The target was the host attachment protein from Hydrogenophilus, possibly a single domain of it.

Target sequence: MKKTWVVVANASTAKIYQALNAKGELALITTLSHPESRLRNQDLVTDKQKEHHNGGAATPHDGERISPKAVEAQRFAHEIAAYLKEGRVQQQFERLIVAAAPQFKGVLIAALDAATAKLVEKSIDKDYTQEDERTLGERLAESIRYAA

Starting nanobody, numbered sequentially along the chain: QVQLVESGGGLVQAGGSLRLSCAASGRASSIKVAGWFRQAPGKEREFVAAIRWSSGSTYYADSVKGRFTISRDNAKNTVYLQMNSLKPEDTAVYYCAAVLFGIDGVANSLAYHYWGQGTQVTVSS

Predicted structure:
Amino acid sequence: MKKTWVVVANASTAKIYQALNAKGELALITTLSHPESRLRNQDLVTDKQKEHHNGGAATPHDGERISPKAVEAQRFAHEIAAYLKEGRVQQQFERLIVAAAPQFKGVLIAALDAATAKLVEKSIDKDYTQEDERTLGERLAESIRYAA
Amino acid sequence: QVQLVESGGGLVQAGGSLRLSCAASGRASSIKVAGWFRQAPGKEREFVAAIRWSSGSTYYADSVKGRFTISRDNAKNTVYLQMNSLKPEDTAVYYCAAVLFGIDGVANSLAYHYWGQGTQVTVSS
Repeated sequence: MKKTWVVVANASTAKIYQALNAKGELALITTLSHPESRLRNQDLVTDKQKEHHNGGAATPHDGERISPKAVEAQRFAHEIAAYLKEGRVQQQFERLIVAAAPQFKGVLIAALDAATAKLVEKSIDKDYTQEDERTLGERLAESIRYAA
Repeated sequence: QVQLVESGGGLVQAGGSLRLSCAASGRASSIKVAGWFRQAPGKEREFVAAIRWSSGSTYYADSVKGRFTISRDNAKNTVYLQMNSLKPEDTAVYYCAAVLFGIDGVANSLAYHYWGQGTQVTVSS
């Protein structure tokens, strides 16, 4: 079986697993967290953003800004992508399965570098971050086995 | 890329001490967690100790707590394992590991991206 990693994620939490066999048994590698994604936009406004408002530094047209919450989701997606890139470079996986909340999955896939993106064999629009390893393994067993 | 090189292993009598060093190079200033793992012949690699770089928080396997101390030197990008009161069951190849991210579960070897080649520690009775 190709060395397979499974990533389950939403905008604030990602769990990364190693598939132990083609039967869908998983071992948790780590959990990454970005609690800033759970804050409301008004709670994310910082002194840095206040400094950018002086003198029209971000006009509405040219500064059609991404909401602070979307920025935090992008930051987290880049952190996840960087973790996966390091694992790929160190040959810790050859195949990747991604399951993420629908609005976050696209952000995450877009954040992957090209070489890592080519290893994504399946992506699923589901937030499985609250599933235990056994249930998650049962849900993903066919995906793990089929691509093996 | 991070390269890790262990040193300081050797043969020591039970009750003795050794200090292992792990020199990091390359993107070593980006290390967020470093740790020591060990593997005896025929056994799986097991956690020994870890340190979070920014906070200095340390973690130890129960089997070494009170006898081993992990530390770091940020200026030299070096991690140390001071091993006191050594026992024959401490005999193993000791590996330095590092990761450039704040991982949860620092005792999980699967979470570490970078590994050294290992240094042998042999404790005779």

All structures were computed rather than measured, as was every verdict on whether a replacement strengthened, weakened or maintained binding.

The first mutant changed the nanobody's leucine 110 to phenylalanine, at a CDR3 position that packed against Ile29 in a target strand. It scored far below the starting design, which remained the incumbent. No reliable binding mode emerged, perhaps because the space beside the target's Ile29 could not accommodate an aromatic ring.

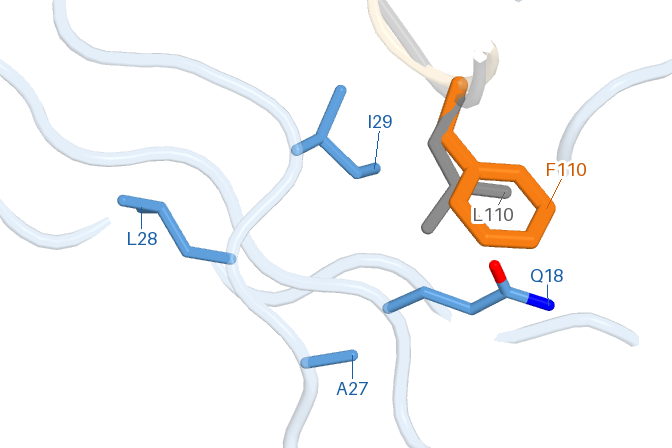
Leucine 110 to phenylalanine, with the old side chain in gray, the new one in orange and target residues Gln18, Ala27, Leu28 and Ile29 in blue. These views use one predicted model apiece and draw its polar contacts as dashes; the description keeps to bonds found in a majority of the models.

Two CDR3 replacements were then combined, isoleucine 103 to tyrosine and leucine 110 to isoleucine. The original residues rested on the target's Thr30 and Ile29, respectively. Predicted affinity was much lower than the incumbent's, and the complex could not be modelled with confidence. Either the larger tyrosine or the branch near the backbone of isoleucine could have disturbed packing along the strand.

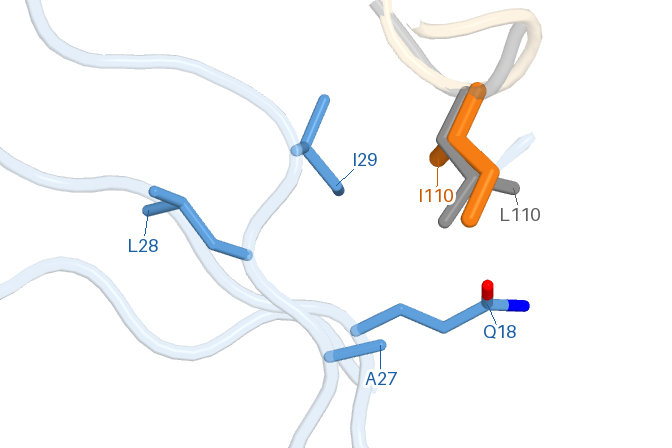
Leucine 110 to isoleucine, beside target residues Gln18, Ala27, Leu28 and Ile29.

The next mutant converted aspartate 104 to threonine in CDR3. The aspartate lay against the target's Thr31 and hydrogen bonded through its own backbone to the target's Thr30. This mutant was expected to be a much weaker binder, and its placement was uncertain. Although a backbone bond can survive a replacement, losing the carboxylate and adding a branched side chain may have altered the loop shape that supported it.

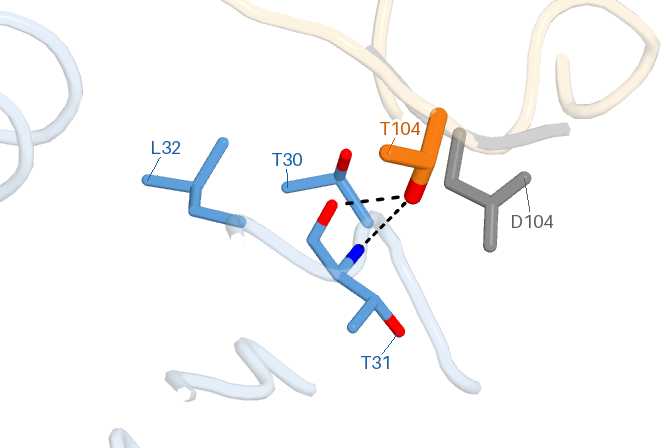
Aspartate 104 to threonine, with target residues Thr30, Thr31 and Leu32.

Leucine 100 to phenylalanine was paired with alanine 107 to serine, both in CDR3. Leu100 only grazed the target's Glu86, and Ala107 made no persistent contact. The mutant scored about level with the incumbent and was not retained. Phe100 packed against the target's Glu86, while Ser107 stayed free of the target. An aromatic ring is a poor partner for a carboxylate, which may explain why the added contact brought no evident gain.

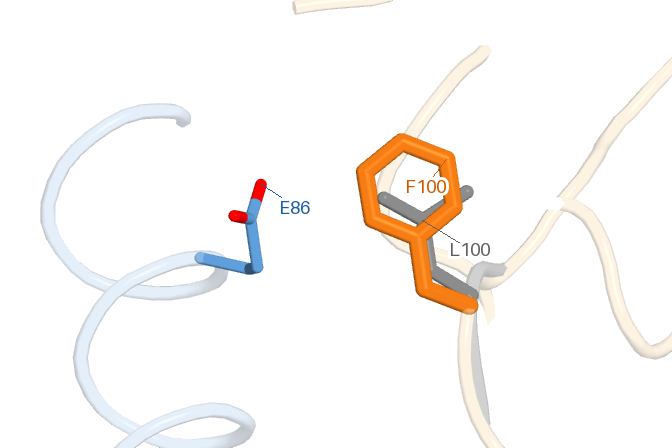
Leucine 100 to phenylalanine, next to the target's Glu86.

Another mutant changed phenylalanine 101 to leucine and tyrosine 114 to glutamine. Both CDR3 rings faced a target helix, where Phe101 covered Ala82, Tyr83 and Glu86, and Tyr114 hydrogen bonded to Glu86 and leaned on Gln90. Predicted affinity fell steeply, with no dependable model of the complex. The loss of broad aromatic surfaces against the helix was a plausible cause, although the two replacements could not be separated.

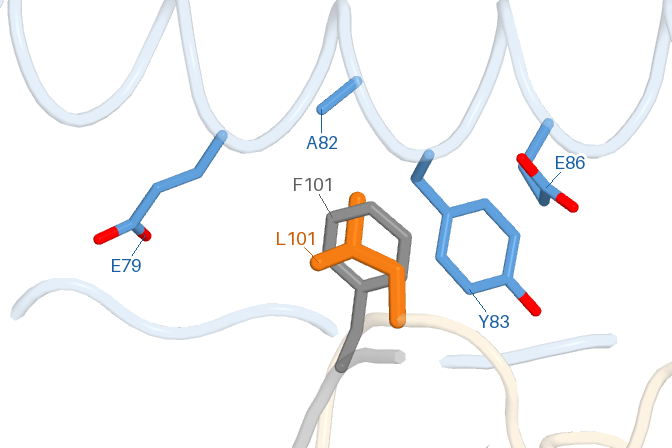
Phenylalanine 101 to leucine, facing target residues Glu79, Ala82, Tyr83 and Glu86.

A single replacement, leucine 110 to proline, returned to the side chain that packed on the target's Ile29. Predicted affinity was essentially unchanged, and the incumbent was kept. Pro110 preserved that packing and gained a backbone hydrogen bond to the target's Gln92. The nanobody's Asp104 also formed a backbone-to-backbone bond with the target's Thr31, while framework residue Gln1 lost its bond to the target's Gln90. The compact proline ring apparently supplied enough nonpolar surface where phenylalanine had fitted poorly.

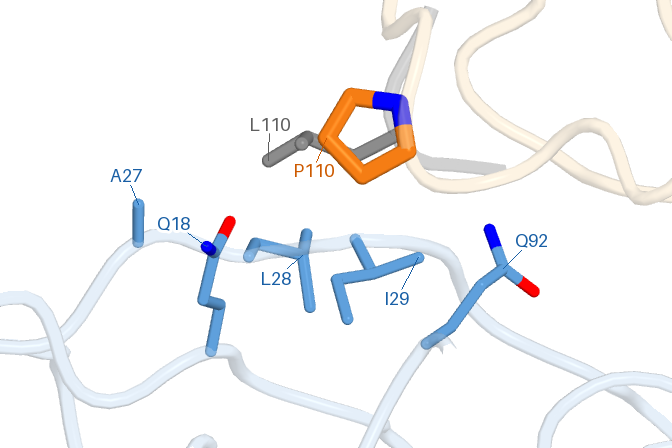
Leucine 110 to proline, with target residues Gln18, Ala27, Leu28, Ile29 and Gln92.

Valine 99 to alanine shortened a residue near the base of CDR3 that made only marginal contact with the target's Tyr83. The mutant scored far below the incumbent and had no well-defined position on the target. So slight a contact hardly explained the loss, suggesting that valine helped support the loop itself.

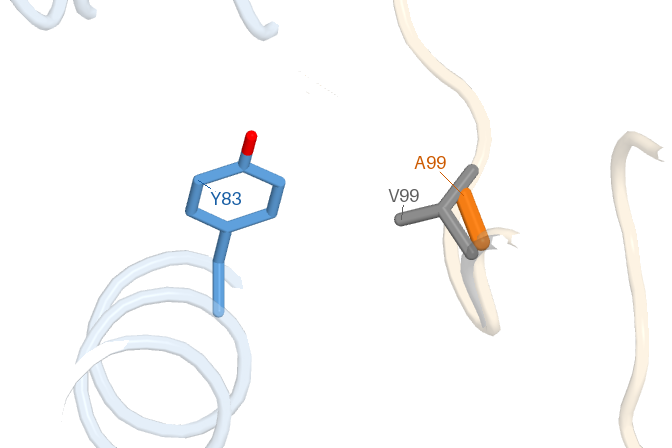
Valine 99 to alanine, near the target's Tyr83.

Two CDR3 residues were then replaced together, glycine 102 to asparagine and glycine 105 to asparagine. Gly102 brushed the target's Leu32, and Gly105 had no lasting contact. This mutant scored above the incumbent and took its place, so both asparagines were carried forward. Neither engaged the target steadily, leaving the gain unexplained by their contacts. Replacing flexible glycines may have steadied the loop, but neither replacement could be credited individually.

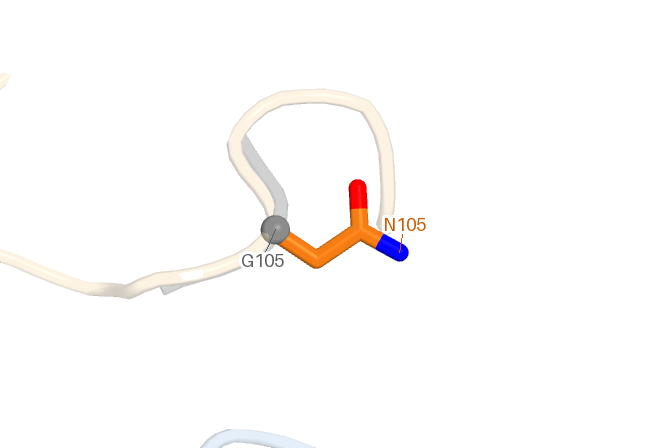
Glycine 105 to asparagine, with no target residue close enough to be drawn.

On this background, leucine 100 to proline was combined with tyrosine 114 to phenylalanine. Leu100 lay just within reach of the target's Glu86, while Tyr114 hydrogen bonded to that glutamate and packed on the target's Gln90. A much weaker binder was predicted. Phe114 packed against both target residues but lacked the hydroxyl for the hydrogen bond. Pro100 made no steady contact, and the neighbouring Phe101 lost its packing on the target's Glu86. The missing bond, a backbone constrained by proline, or both could have been responsible.

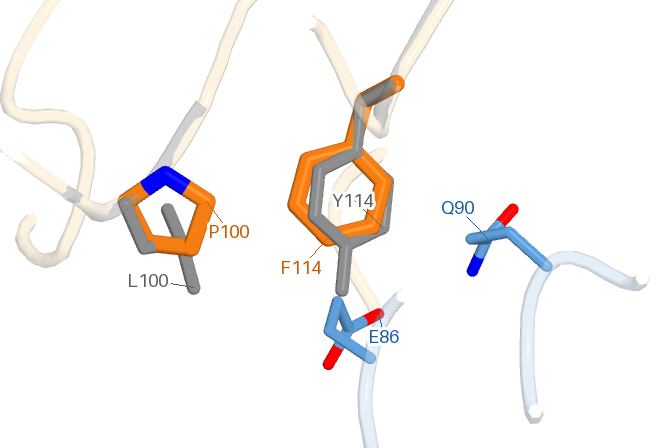
Tyrosine 114 to phenylalanine and leucine 100 to proline, with target residues Glu86 and Gln90.

The following mutant carried phenylalanine 101 to leucine and alanine 111 to tryptophan. In the incumbent, Phe101 spanned the target's Glu79, Ala82, Tyr83 and Glu86. Ala111, also in CDR3, sat against the target's Ile29 and bonded through its backbone to the target's Tyr83. Predicted affinity was far lower, and no credible complex was obtained. Leucine may have covered too little of the helix, and tryptophan may have been too large for a site between strand and helix.

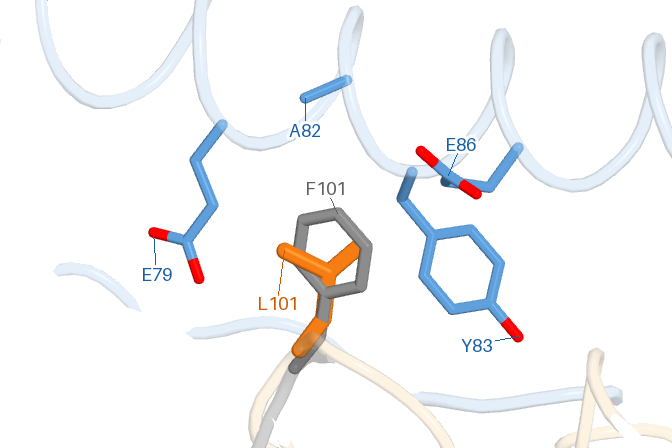
Phenylalanine 101 to leucine, laid onto the earlier design's pose, with target residues Glu79, Ala82, Tyr83 and Glu86.

Asparagine 102 to phenylalanine altered a nanobody residue that had no consistent contact with the target. The mutant was expected to be a stronger binder and became the incumbent, carrying Phe102 and Asn105 forward. The new ring only skimmed the target's Leu32, and the nanobody's Asp104 lost its backbone bond to the target's Thr30. In this design, however, the Asp104 side chain hydrogen bonded to both Thr30 and Thr31 of the target. The ring's own contact explained little, so the benefit may have come indirectly through loop shape.

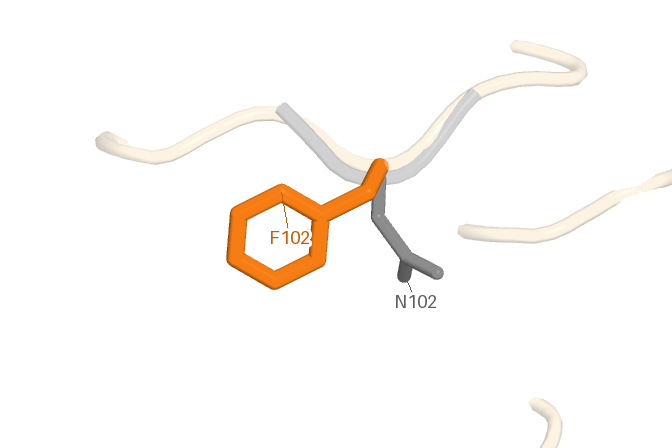
Asparagine 102 to phenylalanine, with no target residue near enough to be shown.

Arginine 27 to phenylalanine, in CDR1, was tested alongside leucine 110 to isoleucine. Arg27 formed a salt bridge with the target's Glu86, and Leu110 packed on the target's Ile29. The pair scored far below the incumbent. Phe27 made no sustained contact, whereas Ile110 packed on the target's Gln18 and Ile29, and the nanobody's Asp104 regained its backbone bond to the target's Thr30. Removing a positive partner for the glutamate was a plausible cause, but isoleucine at 110 had also appeared in an earlier low-scoring mutant and could have contributed.

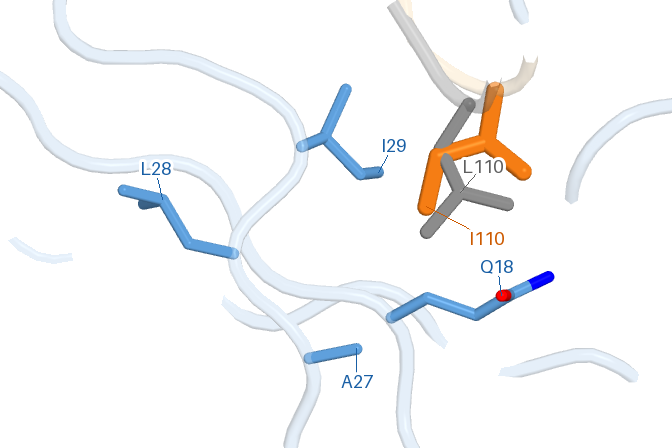
Leucine 110 to isoleucine, shown against target residues Gln18, Ala27, Leu28 and Ile29.

Valine 99 to leucine was next joined with asparagine 108 to histidine. Val99 lightly touched the target's Tyr83, while Asn108, in CDR3, hydrogen bonded to the target backbone at Leu28 and Ile29. Predicted affinity dropped sharply, and the binding mode was left unresolved. An asparagine amide can both donate and accept bonds along an exposed strand edge, a geometry that histidine may not have reproduced. The change at position 99 could equally have been responsible.

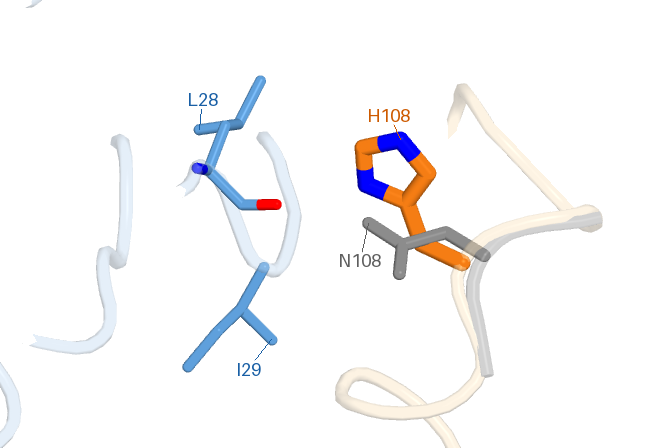
Asparagine 108 to histidine, beside target residues Leu28 and Ile29.

Alanine 111 to isoleucine enlarged the residue that rested on the target's Ile29 and made a backbone hydrogen bond to the target's Tyr83. This mutant was expected to bind much more weakly than the incumbent, and it could not be placed reliably. The site probably left room for little more than a methyl group, consistent with the earlier mutant containing tryptophan there.

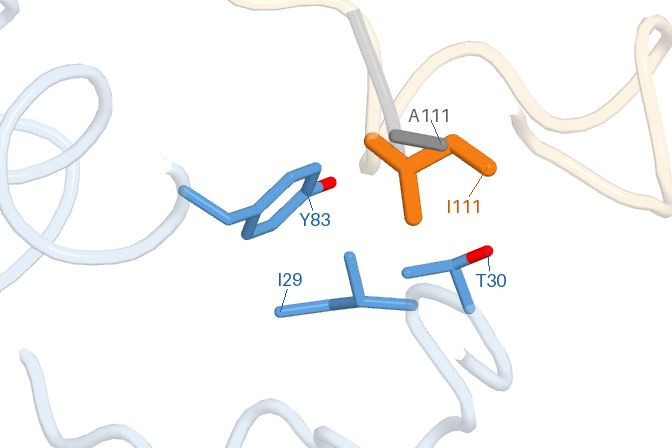
Alanine 111 to isoleucine, laid onto the earlier design's pose, with target residues Ile29, Thr30 and Tyr83.

A further mutant changed aspartate 104 to glutamine and tyrosine 114 to lysine. Asp104 hydrogen bonded to the target's Thr30 and Thr31, including the backbone of Thr31, and packed against the latter. Tyr114 engaged the target's Glu86 and Gln90. The mutant scored far below the incumbent and yielded no trustworthy complex. Glutamine is longer than aspartate and neutral, so it may have matched the threonines poorly. Lysine could in principle pair with the glutamate, but it offered no ring for packing.

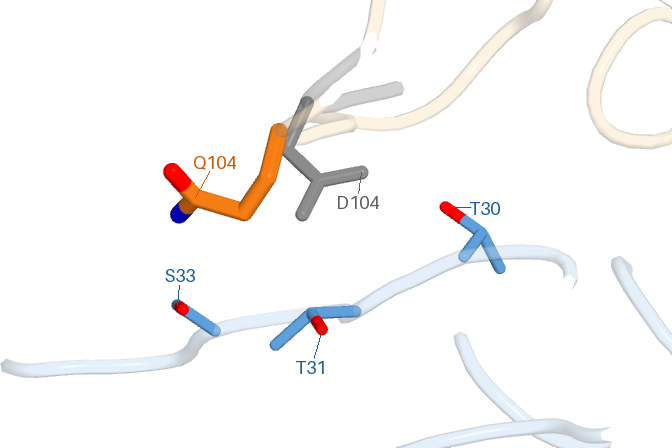
Aspartate 104 to glutamine, with target residues Thr30, Thr31 and Ser33.

Leucine 100 to lysine was combined with phenylalanine 102 to glycine. The outgoing residues made only glancing contacts, with the target's Glu86 and Leu32, respectively. Predicted affinity was about the same, and the incumbent stayed in place. Lys100 packed against the target's Glu86 and formed a salt bridge with it, while the nanobody's Arg27 lost its own bridge to that residue. Gly102 still brushed the target's Leu32, and the nanobody's Asp104 recovered its backbone bond to the target's Thr30. One salt bridge appeared to substitute for another, although a gain from one replacement could also have masked a loss from the other.

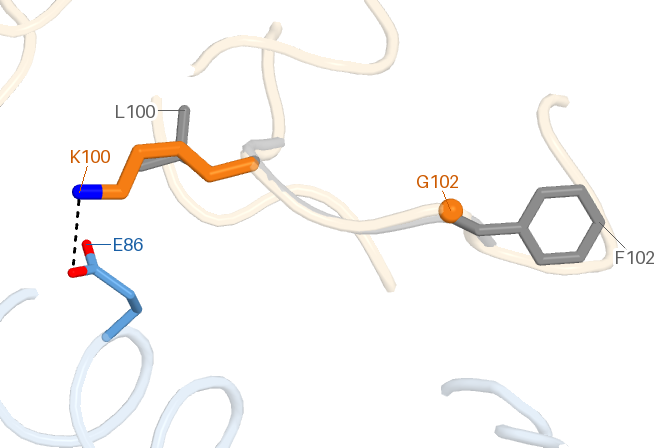
Leucine 100 to lysine and phenylalanine 102 to glycine, with the target's Glu86.

Valine 99 to leucine was also examined alone, at the nanobody position that grazed the target's Tyr83. A much weaker binder was expected. Leu99 made the same faint contact, but the nanobody's Asp104 lost its hydrogen bond to the target's Thr30. Since both smaller and larger side chains scored poorly here, the shape of valine probably helped set the conformation of CDR3. This replacement alone could also have accounted for the decline when it was paired with His108.

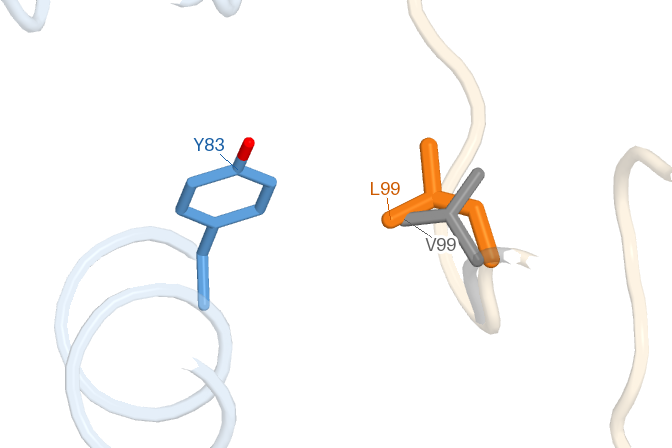
Valine 99 to leucine, next to the target's Tyr83.

Isoleucine 103 to tyrosine was paired with alanine 111 to glycine. Ile103 packed on the target's Thr30, and Ala111 contacted the target's Ile29 and, through its backbone, Tyr83. Predicted affinity was far below the incumbent's, with no convincing binding mode. Glycine removed the packing methyl group and may have loosened the backbone, while tyrosine may have crowded the strand. Their separate effects remained unknown.

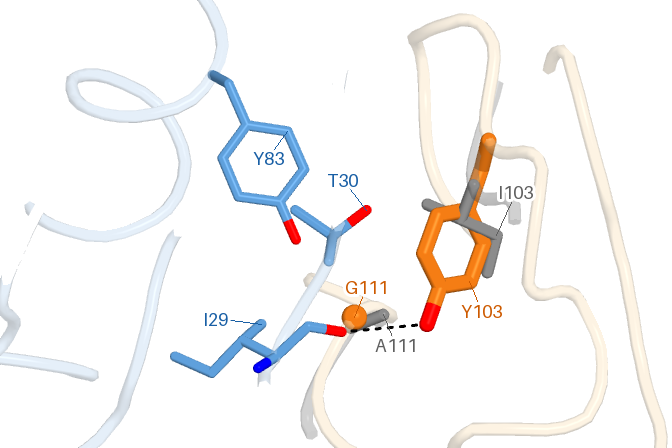
Alanine 111 to glycine and isoleucine 103 to tyrosine, with target residues Ile29, Thr30 and Tyr83.

The best design overall differed from the start by glycine 102 to phenylalanine and glycine 105 to asparagine. It scored far above the starting nanobody, and its interface was predicted with confidence.

Final nanobody sequence: QVQLVESGGGLVQAGGSLRLSCAASGRASSIKVAGWFRQAPGKEREFVAAIRWSSGSTYYADSVKGRFTISRDNAKNTVYLQMNSLKPEDTAVYYCAAVLFFIDNVANSLAYHYWGQGTQVTVSS

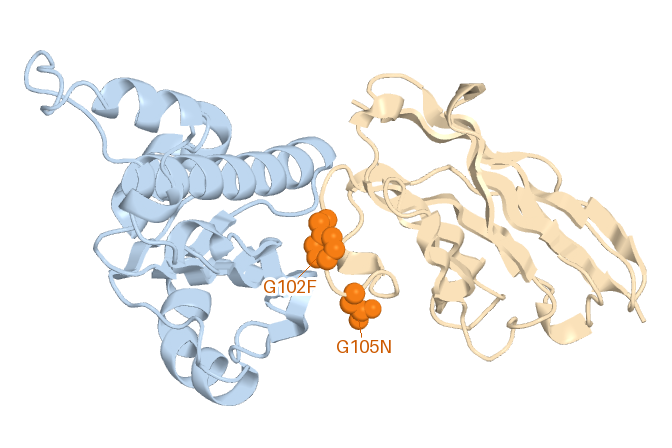
The whole final complex, with the target in pale blue, the nanobody in pale orange and the side chains that differ from the start as orange spheres.

Overall, the predictions favored a CDR3 that engaged both the target strand from Leu28 to Thr31 and the helix face from Ala82 to Gln90. Along the strand, the favored nanobody presented short polar side chains at Asn108 and Asp104 for hydrogen bonding and aliphatic ones at Ile103, Leu110 and Ala111 for packing, with proline tolerated at 110. Against the helix it placed the rings of Phe101, His113 and Tyr114, with the Tyr114 hydroxyl and the positive charge of Arg27 directed at the target's Glu86. Hydrogen bonds from its Gln1 to the target's Gln90, and from its Tyr112 backbone to the target's Gln92, completed the interface. The preferences at nanobody positions 27, 101, 103, 108 and 114 rested on combined replacements and were less certain, and positions 1, 112 and 113 were never varied.

The clearest changes to avoid in the nanobody were alanine or leucine at 99, threonine at 104, phenylalanine at 110 and isoleucine at 111, each of which greatly lowered predicted affinity on its own. Extra contact with the target's Glu86 from position 100 brought no evident benefit. The predictions instead favored preserving the main contacting residues and Val99 while replacing loop glycines that scarcely met the target, with phenylalanine at 102 and asparagine at 105 the best combination tried.